How does a small helical protein grip a surface that is part grease, part charge and part exposed backbone? That was the problem posed by this site on tRNA1(Val) (adenine(37)-N6)-methyltransferase from Alteromonas. Covering its nonpolar side chains offered a reward, but any polar group stripped of water along the way needed a new partner.

The target sequence was: MFRCKQFNVAQDKCAMKVNTDSLILGSWVAPNNAQSLLDIGTGTGILALMLAQETVESAKILALEVDKNAAEQARDNVRVSKWPNKITVLHQALDEYEPEVRFDIIVSNPPYFEHVNKSTNAYHTQTKSRTVARQTRLLTPLALFQFSASHLKNGGSLYCLYPFQRVEEIKQAAFSCGFSLAEQLTVKHNNESDPYLCAFRFQAHSGDDTSKVQGQEQTLTSRMQAEQELSIRELEGTYTPDFKALCQAFYLNF

The starting minibinder, 65 residues long, was: NDEEMEEEMERLLDYLESDEPLDRDDFPEIEPRLVEFYNDENDRHLELFYKIYMLFYRRYEAYHE

Here is the predicted structure of the unmutated complex.
Amino acid sequence: MFRCKQFNVAQDKCAMKVNTDSLILGSWVAPNNAQSLLDIGTGTGILALMLAQETVESAKILALEVDKNAAEQARDNVRVSKWPNKITVLHQALDEYEPEVRFDIIVSNPPYFEHVNKSTNAYHTQTKSRTVARQTRLLTPLALFQFSASHLKNGGSLYCLYPFQRVEEIKQAAFSCGFSLAEQLTVKHNNESDPYLCAFRFQAHSGDDTSKVQGQEQTLTSRMQAEQELSIRELEGTYTPDFKALCQAFYLNF
Amino acid sequence: NDEEMEEEMERLLDYLESDEPLDRDDFPEIEPRLVEFYNDENDRHLELFYKIYMLFYRRYEAYHE
């Protein structure tokens, strides 16, 4: 059981467990007055529940999950939450999903283990790893960006999370689908660690026309303000003030 | 059990940091274990996971060039 301040998440039927990665992404999303939101690869429903807590009462959240057991668990987590009517869980693969609406915000924390099925037969018996590998192949970066470009409203945002090693690959894939990078959060374990994780906010269309009027200096200033860094812990092992401030609405341990 | 997990992760990290070539038959064994490491509840193990992840996939990509 993963416990938050306003809801709890059962996760015994999911191949991927909730950890600080999901907390960082869900806390970092700025929902503003978004009315239509989509969580792609919802797993336990954690990101959808975080969005439900922070969005206006009229907001509608769809949560897409290809794995039947995970989708059922996400539905149960939603049913017992404070927002049973705000979130709808869909048991469906992304490549088969045809939404009737466009979204203000799309979020995804996709799995990172796409190579498992290229291996020998000897190791296909591990059910959790096979589930994760299938989910990874069905939710590639390109698939995510192509779908999001077609289904975000004008000026809508895609929030996603990837290992820092893949930052350049992810940016190139997003740019090839017509996204611009609006914000980036680089995550370190502590101030002395190498970066390990990156959260992104991509927009489907060109941003503020004010940057064209003010020229290159405004563009550089906007780019610098869009790049952020987060260290989770102090060197002595306590959580940093920045991590506490980010996750304050959710994480039970502070 | 956390000690056993951490010891396994440290052994794998040491192996991946060495110059010893990865056996092609080790890839199907290692990647499922990465899923188990990622699912660990210990934040220190998550840090070790990302170090192992980066080295494993760098070697994987170099092998398939």

Every structure here, and every judgment that binding rose, fell or held, was computed rather than measured. Each variant was built on the best design so far, which we will call the baseline, and compared with it.

Per the model, the first variant, E29W, L34F and F49W, probably impaired recognition of the target severely. Binder E29 had no stable contact, but L34 in helix 2 and F49 in helix 3 both lay against target F113. The variant could not be placed reliably. Larger rings may have crowded that shared contact, and the start remained the baseline.

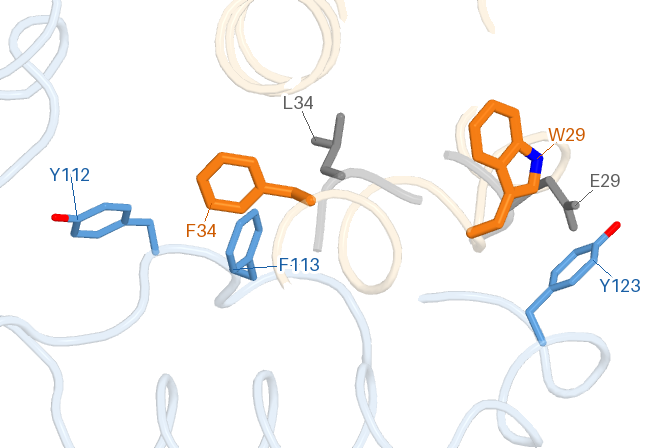
L34F and E29W are overlaid on the earlier pose near target Y112, F113 and Y123, with old side chains gray, new ones orange and target residues blue. The close-ups each come from a single predicted structure, whose polar contacts are dashed; the description keeps to bonds found in a majority of the models.

For P28E and L46R, the predicted change in binding was an increase. In helix 3, binder L46 had only grazed the target, whereas arginine formed a salt bridge with target D21 and rested against N19 and Y196. In helix 2, the new E28 reached target K118. Pairing the target's carboxylate plausibly helped, even though binder Y38 lost its hydrogen bond to it, but neither edit was tested alone. Both entered the baseline.

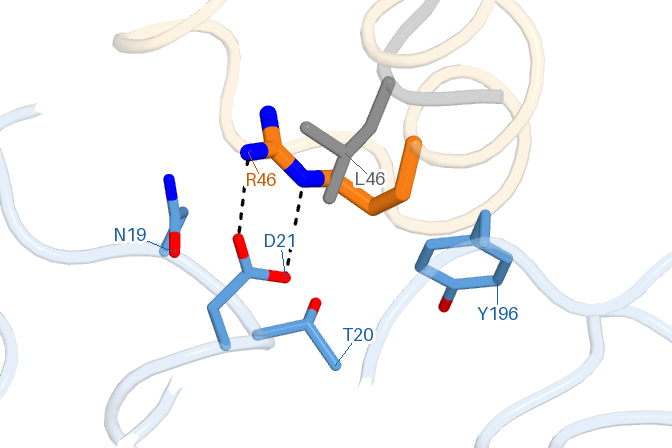
L46R is shown with target N19, T20, D21 and Y196.

With E31K, L34H and R46M, the modelled association seemed to deteriorate sharply. The original residues had touched target V116, F113 and D21, respectively, and no dependable pose emerged for their replacements. Removing the salt bridge and putting a polar ring beside target F113 were both plausible costs.

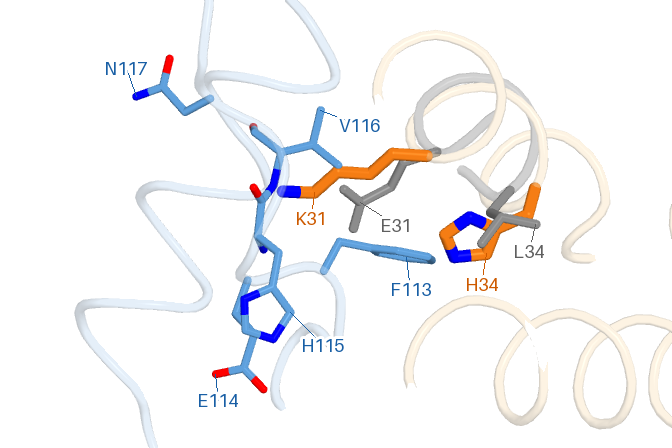
E31K and L34H are overlaid on the earlier pose beside target F113 through N117.

Had D43Q and Y53I been adopted, the target would have been held far more weakly, by prediction. In helix 3, glutamine gave up the aspartate's salt bridge to target R233 and hydrogen bond to Y239, touching H189 instead. Isoleucine still met target F113, but lost the tyrosine's contacts with Y112 and P163. Either the missing charge or the shorter reach could have mattered.

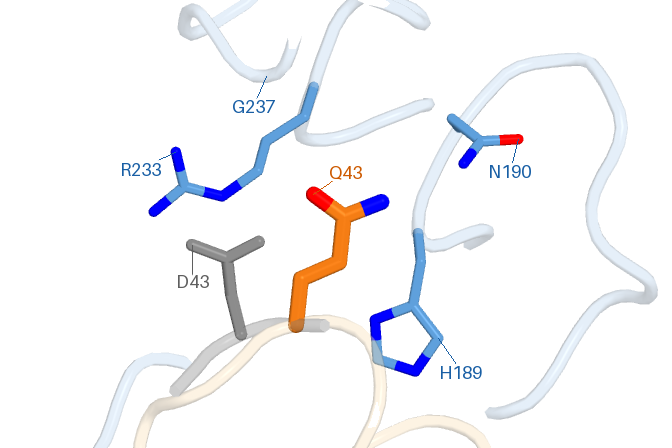
D43Q is shown near target H189 and R233, with the old binder overlaid on the new pose.

According to the model, E31G, N39Q and D43L probably damaged recognition badly. Glycine nearly let go of target V116. Binder N39, in helix 2, had hydrogen-bonded to the backbone of target A15 and K17, and glutamine kept only the latter bond. Leucine touched target R233 but could not pair with its charge. The binder also shifted, which made the blame hard to divide.

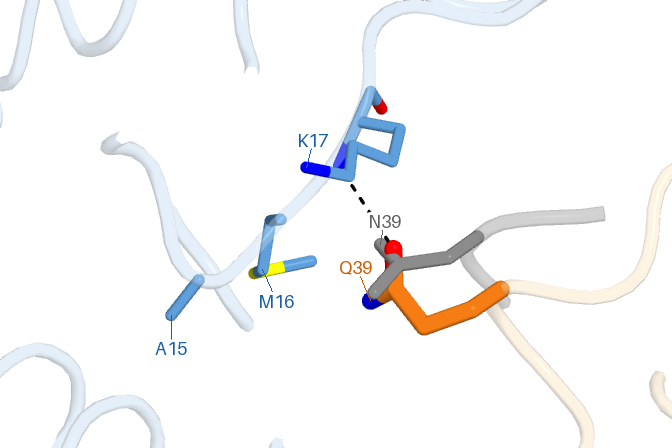
N39Q is shown with target A15, M16 and K17.

The computed effect of D43E and M54F was a decrease in binding. Glutamate preserved the salt bridge to target R233 and reached I232, but lost the hydrogen bond to Y239. Farther along helix 3, methionine had spanned target Q165 and R166, while the stiffer phenylalanine met only Q165. Keeping charge and greasiness apparently did not guarantee a fit.

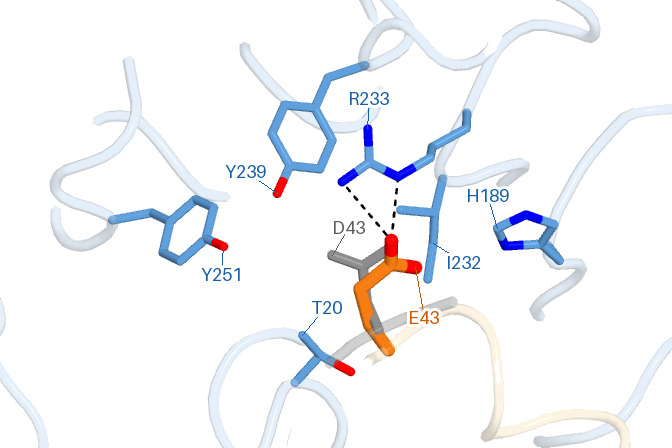
D43E is shown with target T20, I232, R233 and Y239.

With N39Q and E47F, the predicted association appeared to weaken. Phenylalanine removed a negative charge from beside target D194 and lay against H189 and Y196, which looked chemically reasonable. Glutamine, however, lost both bonds to the target backbone. As in the earlier N39Q variant, one extra methylene may have put the amide out of register.

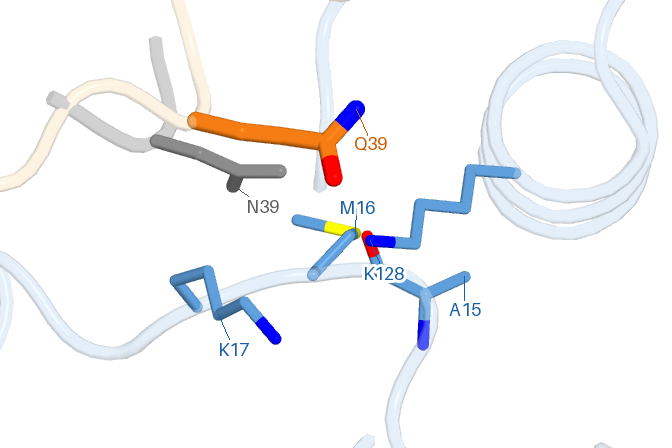
N39Q is shown with target A15, M16, K17 and K128.

Had D25S, Y53R and Y57W been kept, the expected grip would have been much weaker. Binder position 25 made no lasting contact either way. Arginine retained the bond to the backbone of target Y112 but lost P163, and tryptophan abandoned the tyrosine's contacts with target F113 and H115. This suggested that the fit of these helix 3 tyrosines mattered beyond one hydrogen bond.

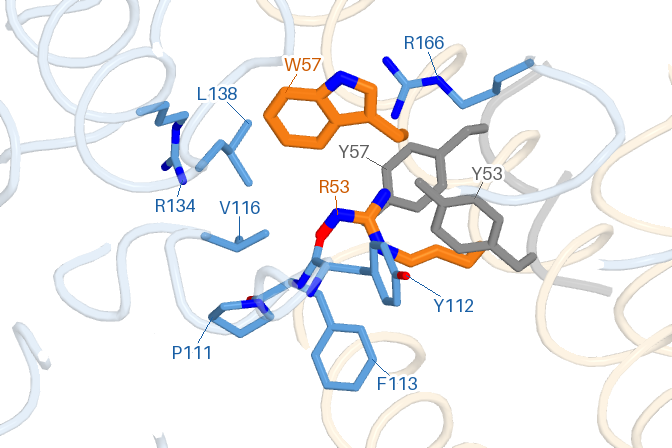
Y53R and Y57W are shown with target Y112, F113, V116 and R166.

Per the model, V35S, Y38V and E47R probably impaired recognition greatly. Binder V35 had touched target F113, binder Y38 had covered target M16, Y112 and F113, and binder E47 had sat near target D194. No trustworthy pose was found. Stripping nonpolar surface from helix 2 may have outweighed any benefit of reversing the charge.

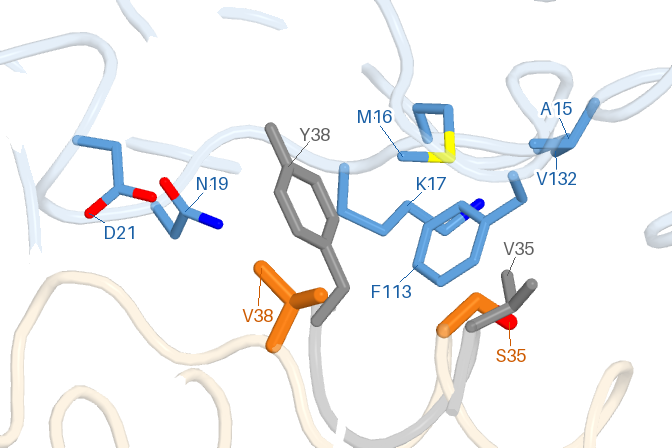
Y38V and V35S are overlaid on the earlier pose near target M16, N19 and F113.

For E31M and R46N, the calculation returned a decrease in binding. Methionine traded target V116 for F113, E114 and H115. Asparagine hydrogen-bonded to target H189, but the arginine's salt bridge to D21 was gone. A short, neutral amide was probably a poor substitute for a long cation.

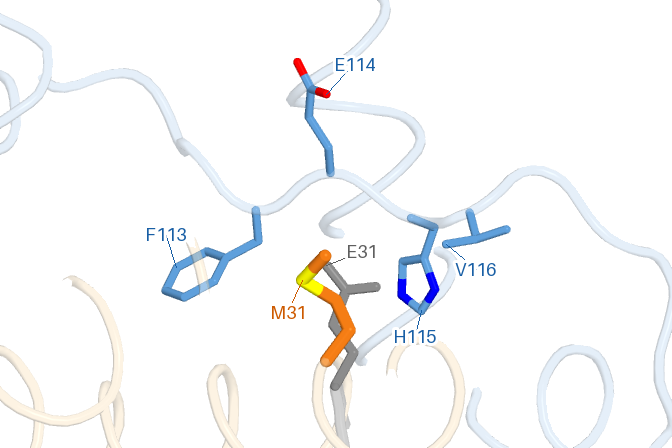
E31M is shown with target F113, E114, H115 and V116.

With E28W and R46Q, the modelled association seemed to fall off steeply. Tryptophan left target K118 for H115 and Y123, while glutamine merely brushed the region around target D21, and the binder moved. Fresh contacts again failed to rescue a variant lacking that salt bridge, though the bulky indole may have contributed to the shift.

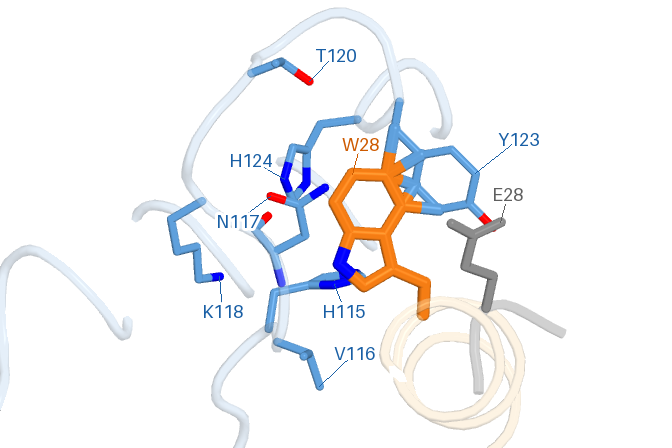
E28W is shown with target H115, K118 and Y123.

Had V35K and Y60H been adopted, the predicted hold would have been far looser. Lysine still touched target F113, and histidine, late in helix 3, kept target H115 and added V116. The contacts did not explain this result. One possibility was the cost of drawing a charged amine out of water beside an aromatic patch.

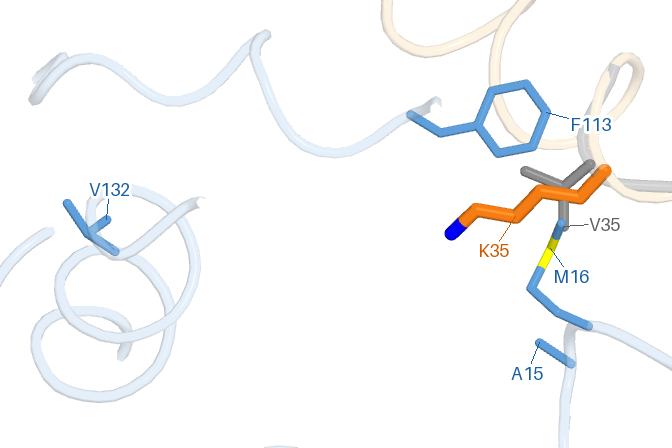
V35K is shown with target A15, M16, F113 and V132.

In the model, V35Y, Y38L and N39W probably harmed recognition severely. The original helix 2 residues had covered target M16 and F113 and bonded to the nearby backbone, but their replacements could not be positioned with confidence. Tryptophan lacked asparagine's compact donor and acceptor pair, and the other edits may have spoiled the nonpolar fit.

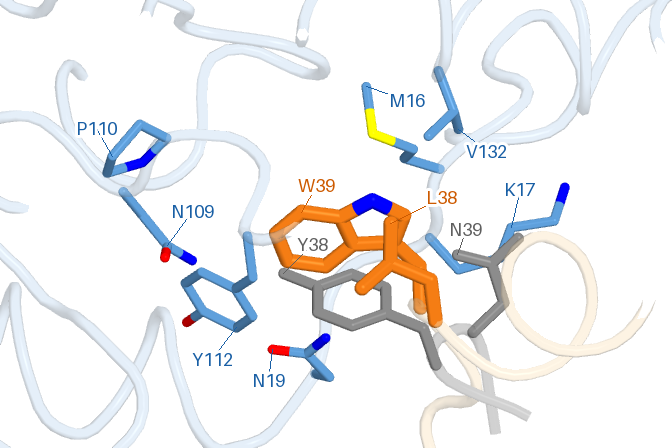
Y38L and N39W are shown with target M16, K17, N19 and Y112.

For R24E, E28K and P32E, the predicted change in binding was an increase. Binder positions 24 and 32 went from glancing contacts to no stable ones, and position 28 moved from target K118 to H115. Elsewhere, binder Y57 gained a hydrogen bond to target R166 and binder F49 reached target Y112, while binder D43 and Y53 each lost a hydrogen bond. The benefit may have been indirect, and no single edit could claim it. All three helix 2 edits joined the baseline.

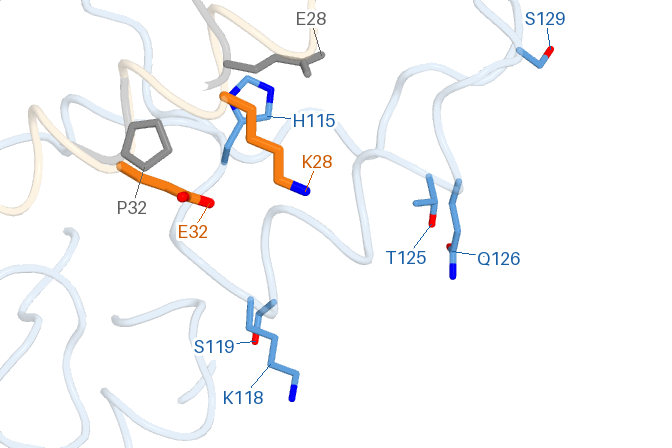
E28K and P32E are shown with target H115, K118, T125 and S129.

With K28D and Y57F, the computed association seemed to hold. Aspartate exchanged target H115 for salt bridges to R130 and R134, and binder E24 also paired with target R134. Phenylalanine stayed against target R166 but lacked the hydroxyl to bond with it. Gains and losses may have cancelled, and the baseline stayed unchanged.

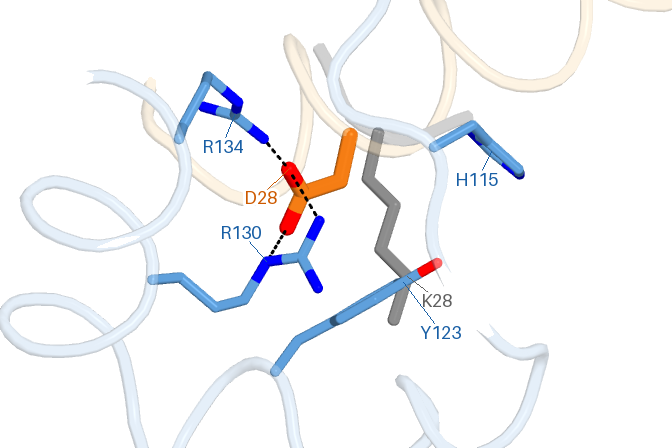
K28D is shown with target H115, Y123, R130 and R134.

Had K28F, E47R and F49Y been taken up, the target would have been held more weakly in the model. Phenylalanine lost target H115. Arginine removed the like-charge pairing with target D194, but also the hydrogen bond to its backbone. Tyrosine only skimmed target Y112 and F113, perhaps because its hydroxyl fitted poorly where a plain ring had sat.

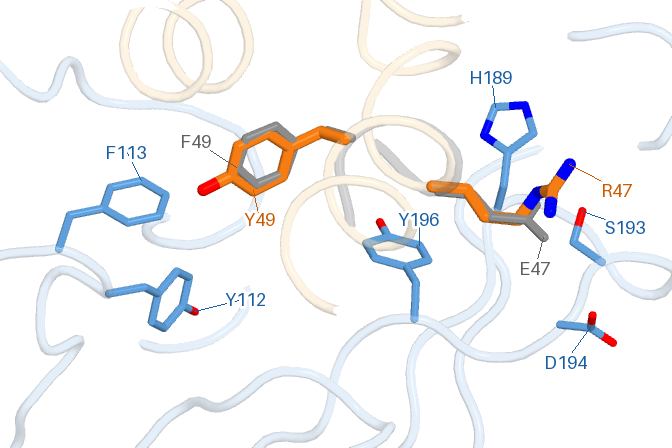
E47R and F49Y are shown with target Y112, F113, D194 and Y196.

Per the model, D43H and Y50F probably impaired recognition by a wide margin. Histidine replaced the salt bridge to target R233 with a hydrogen bond. In helix 3, phenylalanine kept most of the tyrosine's packing but lost its hydrogen bonds to target D21 and Y112. Both edits gave up polar interactions, and either could have been responsible.

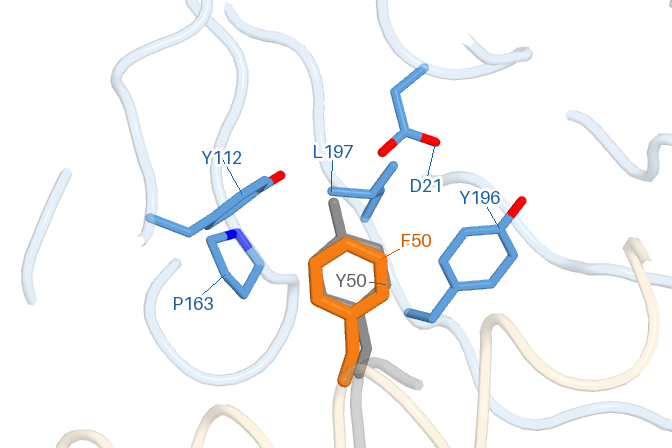
Y50F is shown with target D21, Y112, P163, Y196 and L197.

The best design overall therefore carried R24E, P28K, P32E and L46R relative to the start. Its predicted binding was far better, and its interface was modelled with confidence.

Its sequence was: NDEEMEEEMERLLDYLESDEPLDEDDFKEIEERLVEFYNDENDRHRELFYKIYMLFYRRYEAYHE

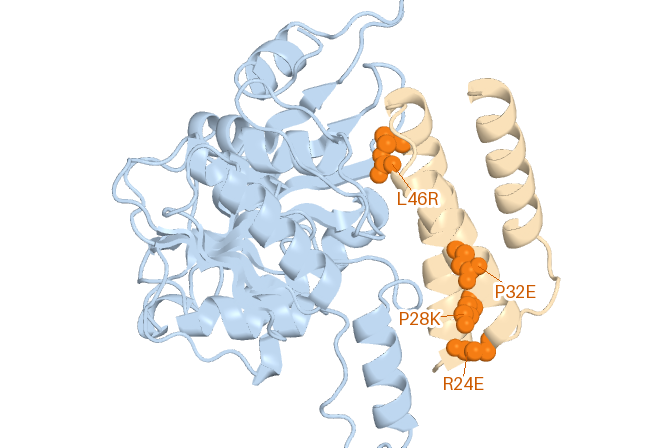
The final complex is shown with the target pale blue, the binder pale orange and the side chains that differ from the start as orange spheres.

So what did this target want? Because edits came in groups, each preference remained an inference. The predictions favored a long cation at binder position 46 and a tyrosine at 50, both addressing target D21. They favored aspartate at binder position 43 opposite target R233, and a compact asparagine at 39 against the backbone of target A15 and K17. Around target Y112 and F113, they favored the nonpolar and aromatic surface of binder L34, V35, Y38, F49 and Y53, with the binder's flexible M54 and aromatic Y57 beside target R166.

The binder's rim, at positions 24, 28 and 32, accommodated charged residues, with either sign tolerated at 28. What the predictions disfavored were variants that neutralized the salt bridges, lengthened the short polar side chains, or resized or added polarity to the residues covering the target's aromatic loop.